Tuning a minibinder against a Halolamina protein

The starting design is a 90-residue minibinder that lays its third strand alongside a strand of its target, a putative transcriptional regulator from Halolamina.

Target: MDRDRLEENLLDTLGDGRARQILAEIVRRPASVSELTERLNLSRATIYRRVEKLHKHGLVEERTLVADGGNHYSEYRSDFGGTIVSLEDDGYEVRVVQDSDVLEQR

Starting design: MPDFELKAVISADEGWMILILLLPDRPILMLFPIDKAELAIEKLREYAKKYAPGVSDEEIEKAIEELAEKLEAAIAAAERRRRRRRRRRR

Folding the sequences together gives this model.
Amino acid sequence: MDRDRLEENLLDTLGDGRARQILAEIVRRPASVSELTERLNLSRATIYRRVEKLHKHGLVEERTLVADGGNHYSEYRSDFGGTIVSLEDDGYEVRVVQDSDVLEQR
Amino acid sequence: MPDFELKAVISADEGWMILILLLPDRPILMLFPIDKAELAIEKLREYAKKYAPGVSDEEIEKAIEELAEKLEAAIAAAERRRRRRRRRRR
Repeated sequence: MDRDRLEENLLDTLGDGRARQILAEIVRRPASVSELTERLNLSRATIYRRVEKLHKHGLVEERTLVADGGNHYSEYRSDFGGTIVSLEDDGYEVRVVQDSDVLEQR
Repeated sequence: MPDFELKAVISADEGWMILILLLPDRPILMLFPIDKAELAIEKLREYAKKYAPGVSDEEIEKAIEELAEKLEAAIAAAERRRRRRRRRRR
């Protein structure tokens, strides 16, 4: 998609209450799927599906970690700051706001 | 000068806040995690200045301060509900 005003797939994802709940928790602190199931009392299937959607839309980042015993697992983190939806002449615009400016002021 | 009021619908629940900024010809929906309240206030200011022509910066800042207080109150209530559901005493 080369036009920003056609970002309805992102809005569909953020319209999902479970996806929002999961994203908010990742924004608070990085988490694996297992940690999300414990923190949010949701099934692994529910978490996994939403996390994949969030990752596909660039709302979370994935990092591979190694657990005891040598197995690896994914940890998710996010610099997501918010979403702003505004009406424009040709429809509406969805903007993603990132909170990266705070990281530059260290 | 007529009084300016920056009207918004404010709701906070489940780790998120929703603000609907009711500008004269352009509603703005803002959907932010409650942990990003300061960023949300900055964007409220930015959009109010951009899309409320004919309103002085001073009037906008006063309206933003009033909305920020309401937003902080809504977030505090939502965080209290969130903590009760997520945490147990040992």

Binder L29 and L31 make backbone hydrogen bonds with target V85 and T83. To one side, binder W16 and P33 meet target F80 and a neighboring helix. To the other, the binder's first helix covers target I84 and V97. All structures and binding outcomes here are computed, not measured. Each round alters the template, meaning the best design so far.

In round one, the predicted effect of L29→S on binding is strongly negative. The leucine pairs with target V85 through its backbone and rests its side chain against it, while the serine variant cannot be placed reliably. A small polar residue probably supports this greasy strand pairing poorly.

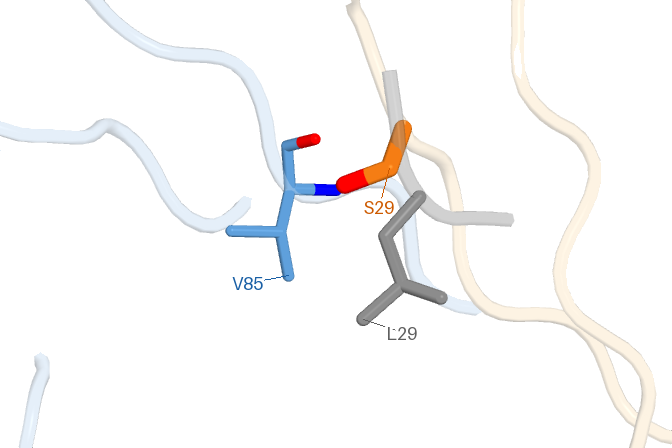
L29→S near target V85, overlaid on the earlier pose, with the old side chain gray, the new one orange and target residues blue. Throughout, dashed lines are the polar contacts of just the one model drawn; the description keeps to bonds found in a majority of the models.

Introduced together in round two, P27→L, F32→E, K36→Q and E46→D give a much lower predicted affinity. No dependable pose emerges. In the template, F32 covers target G81, G82 and I84, and K36 forms a salt bridge with target D99, while P27 and E46 only graze the target. Putting a charge on that nonpolar patch is a plausible cause, though no swap is isolated.

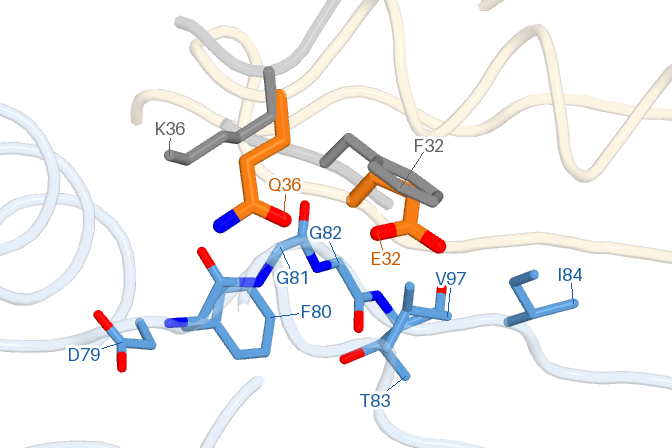
F32→E and K36→Q, overlaid on the earlier pose, near target G81, G82 and I84.

Benchmarked against the template, round three's M30→L, F32→L, K36→I and E46→D variant ranks far lower for predicted binding. Again the model cannot settle on a pose. M30 and F32, which both touch target I84, stay hydrophobic, so greasiness alone seems insufficient. Shape may matter, as may losing the lysine's charge.

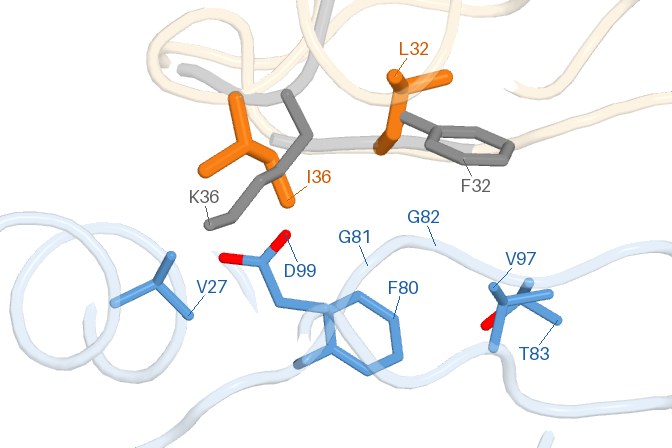
K36→I and F32→L near target V27, G81, G82 and D99.

If round four's I28→K, D35→S, E46→R and Y47→H are tested together, they should come out far behind the template. K28 hydrogen-bonds to target S86 and R46 to the backbone of target V102. But S35 only skims target R28, H47 gives up the tyrosine's contacts with target I84 and R95, and the unchanged F32 leaves its patch. The new polar contacts apparently cannot repay those losses.

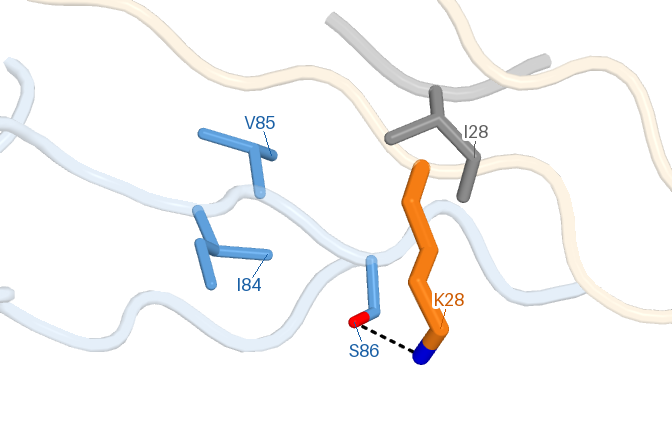
I28→K beside target I84, V85 and S86.

Round five's E14→D is predicted to be binding-neutral. The glutamate, in a binder loop, only brushes target Q21, and the shorter aspartate makes no lasting contact, so little seems to be at stake.

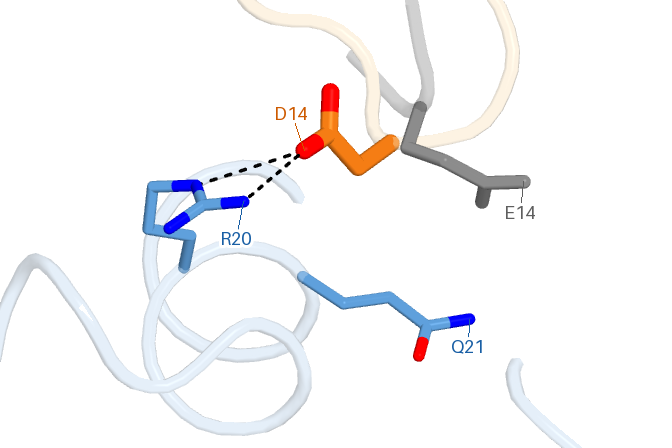
E14→D near target R20 and Q21.

In round six, the computed effect of R26→E, L31→Y, D35→Q and K43→H is strongly negative. Y31 keeps the backbone bond to target T83 and reaches V85, E26 touches target L87, Q35 bonds to the backbone of target A24, and H43 stays against target I84 and V97. However, binder I28 and L29 lose their packing against target S86 and V85. The bulky tyrosine may disturb the paired strands, but any of the swaps could contribute.

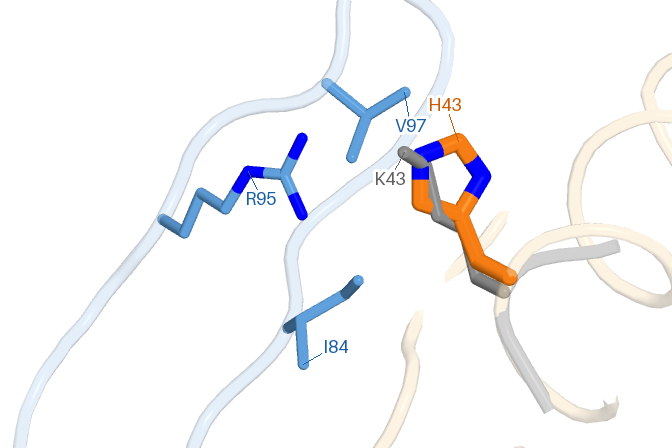
K43→H near target I84, R95 and V97.

Introduced alone in round seven, K36→H leaves predicted affinity about the same. The salt bridge to target D99 disappears and some nearby packing loosens, but the histidine hydrogen-bonds to the backbone of target G81. That salt bridge looks replaceable.

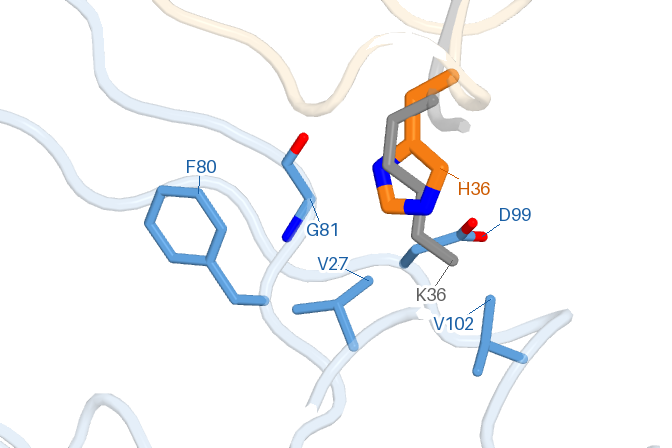
K36→H near target V27, G81 and D99.

Benchmarked against the template, round eight's R26→V, P27→M, P33→Y and K43→W variant ranks lower for predicted binding. V26 touches target E88, M27 adds a backbone bond to target L87, and W43 spreads over target I84, R95 and V97. Y33 reaches target L23 and A24, and binder W16 loses both. The large residues may be competing for one site.

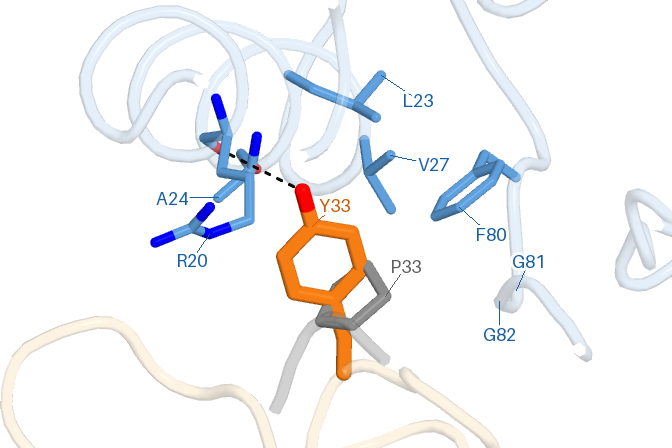
P33→Y among target R20, L23, A24 and F80.

If round nine's W16→F is tested, it should come out ahead of the template. On the binder's second strand, phenylalanine keeps the tryptophan's packing against target R20, L23, A24 and F80, and drops its hydrogen bond to the R20 backbone. The smaller ring may sit more comfortably on this largely nonpolar site, though the contacts alone do not explain the gain. This variant becomes the template.

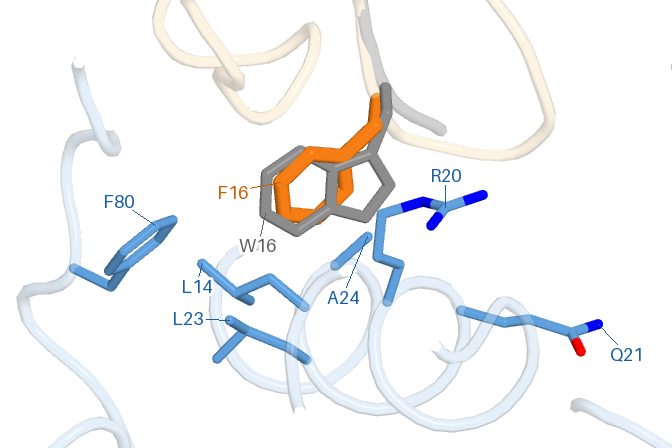
W16→F among target R20, L23, A24 and F80.

Round ten's L39→M is binding-neutral in the model. From the binder's first helix, both side chains lie against target G81 and V97, and methionine also reaches D99. Either hydrophobic residue seems to fill the space, and the leucine stays.

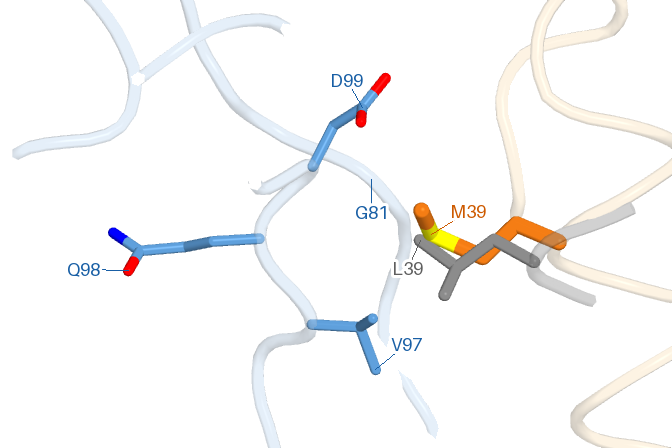
L39→M near target G81, V97 and D99.

In round eleven, the predicted effect of R82→A is neutral. This arginine on the binder's second helix pairs with target E25 in the starting design, but has no persistent partner in the current template. Neither does alanine.

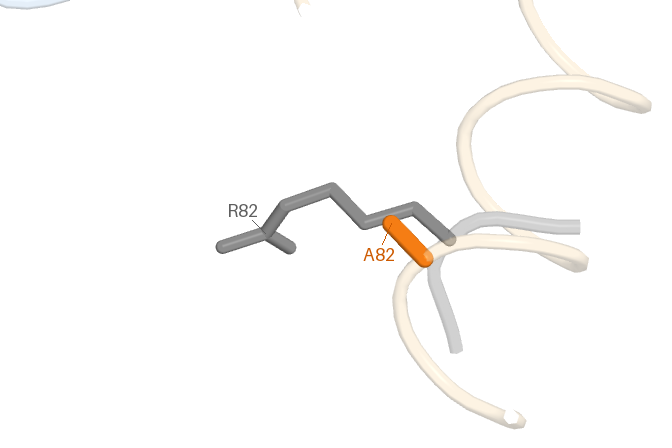
R82→A, with no target residue close enough to draw.

Introduced in round twelve, E46→K conserves predicted affinity. In this template the glutamate forms a salt bridge with target R95, which lysine abandons. Exposed charge pairs often contribute little because water competes for them, and that may apply here.

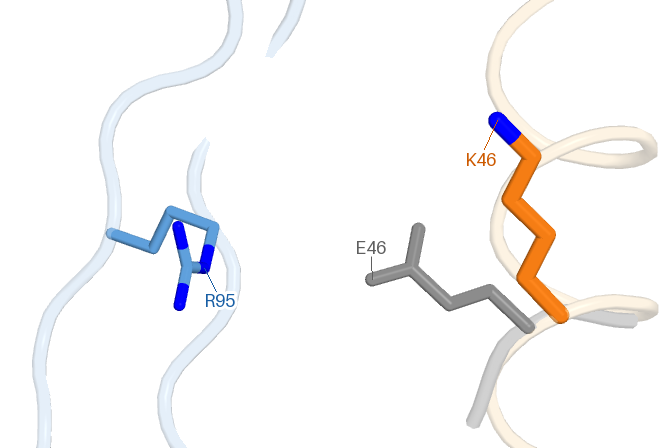
E46→K near target R95.

Benchmarked against the template, round thirteen's F16→M variant ranks about equally for predicted binding. Methionine holds target R20, L23 and A24 but misses F80, while binder L31 gains contact with R20. An aromatic ring appears optional here, though the template keeps it.

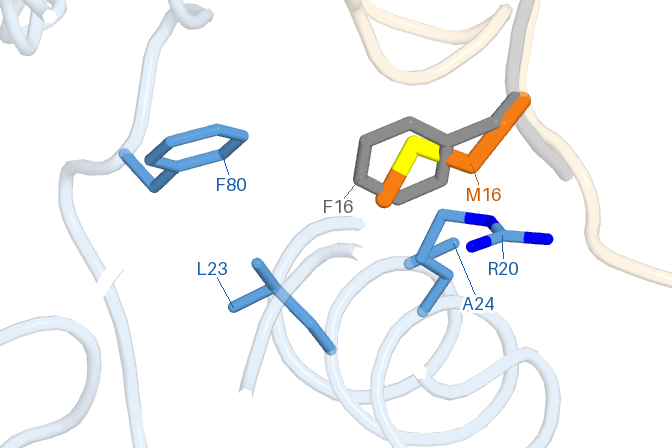
F16→M among target R20, L23, A24 and F80.

If round fourteen's K50→R is tested, it should come out level with the template. The lysine has no stable target contact. Arginine brings its positive charge near target R95, without evident cost.

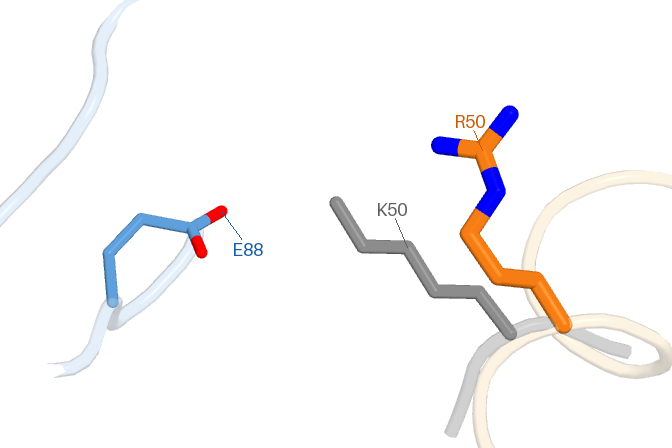
K50→R with target E88.

Round fifteen's combination of R26→N, L29→V, F32→M and K50→A is a predicted loss for binding. N26 lacks the arginine's hydrogen bond to the backbone of target L87. V29 keeps its backbone bond to target V85 but loses the side-chain contact, and M32 no longer reaches target I84. Position 50 remains out of contact. Thinner coverage of the target strand is a likely explanation, with no single swap implicated.

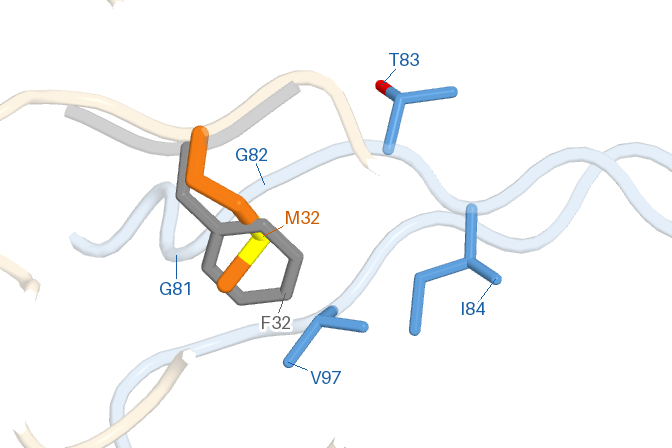
F32→M near target G81, G82 and I84.

In round sixteen, the computed effect of I34→N is neutral. Neither residue engages the target consistently from this binder loop, which probably explains why a polar side chain is tolerated.

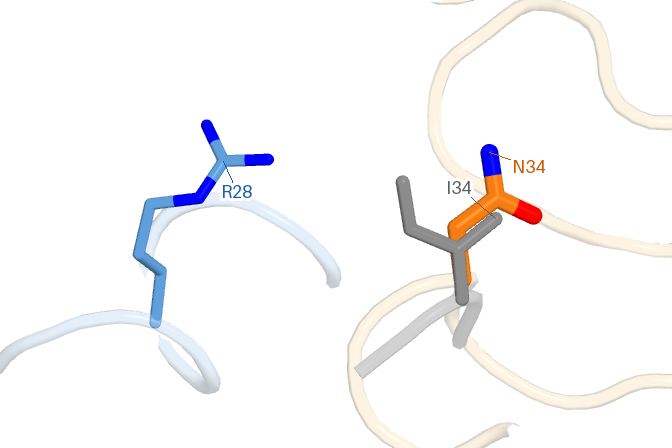
I34→N near target R28.

Introduced together in round seventeen, E14→D, P27→V, Y47→E and E72→K improve predicted affinity. D14 now lies against target R20 and Q21 and forms a salt bridge with R20. Binder V27 has the backbone NH that proline lacks, and hydrogen-bonds to target L87. E47 trades the tyrosine's I84 contact and R95 hydrogen bond for a salt bridge with target R95, while K72 stays clear of the target. The credit belongs to the set, since E14→D alone was neutral on the earlier template and the L87 bond also appeared in round eight's losing variant. All four swaps are kept.

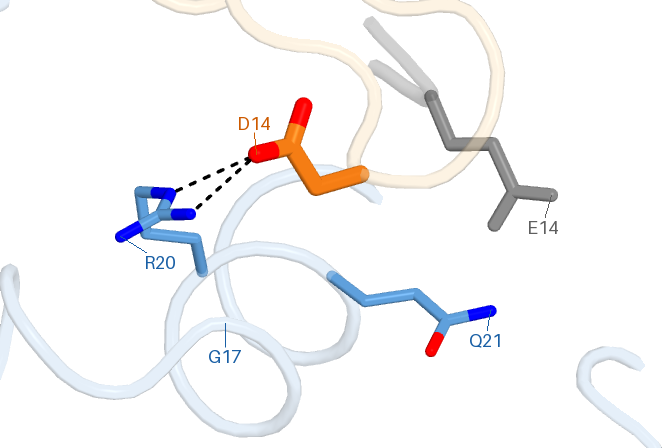
E14→D near target G17, R20 and Q21.

This last variant, combining W16→F with those four swaps, is the best overall, with a confidently modelled interface and better predicted binding than the start.

Final design: MPDFELKAVISADDGFMILILLLPDRVILMLFPIDKAELAIEKLREEAKKYAPGVSDEEIEKAIEELAEKLKAAIAAAERRRRRRRRRRR

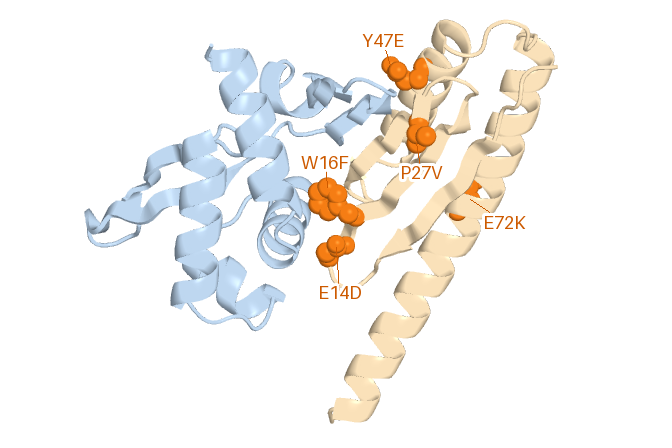
The final complex, with the target pale blue, the binder pale orange and side chains that differ from the start as orange spheres.

The predictions favor a binder whose strand pairs with target T83, V85 and L87, through binder positions 31, 29 and 27. They favor keeping that strand largely hydrophobic, with leucine at 29 and phenylalanine at 32 over target G81, G82 and I84, although F32 was only ever changed alongside other residues. Binder position 16 suits phenylalanine or methionine against the target helix, and position 39 takes leucine or methionine against target V97.

At the rim, the best design sets acidic residues at 14 and 47 opposite target R20 and R95, while the salt bridges from binder 36 and 46 appear individually dispensable. The predictions argue against serine at 29 and, less directly, against charge or reduced coverage at 32 and extra bulk at 31 or 33. New contacts that come at the expense of the central packing are best avoided.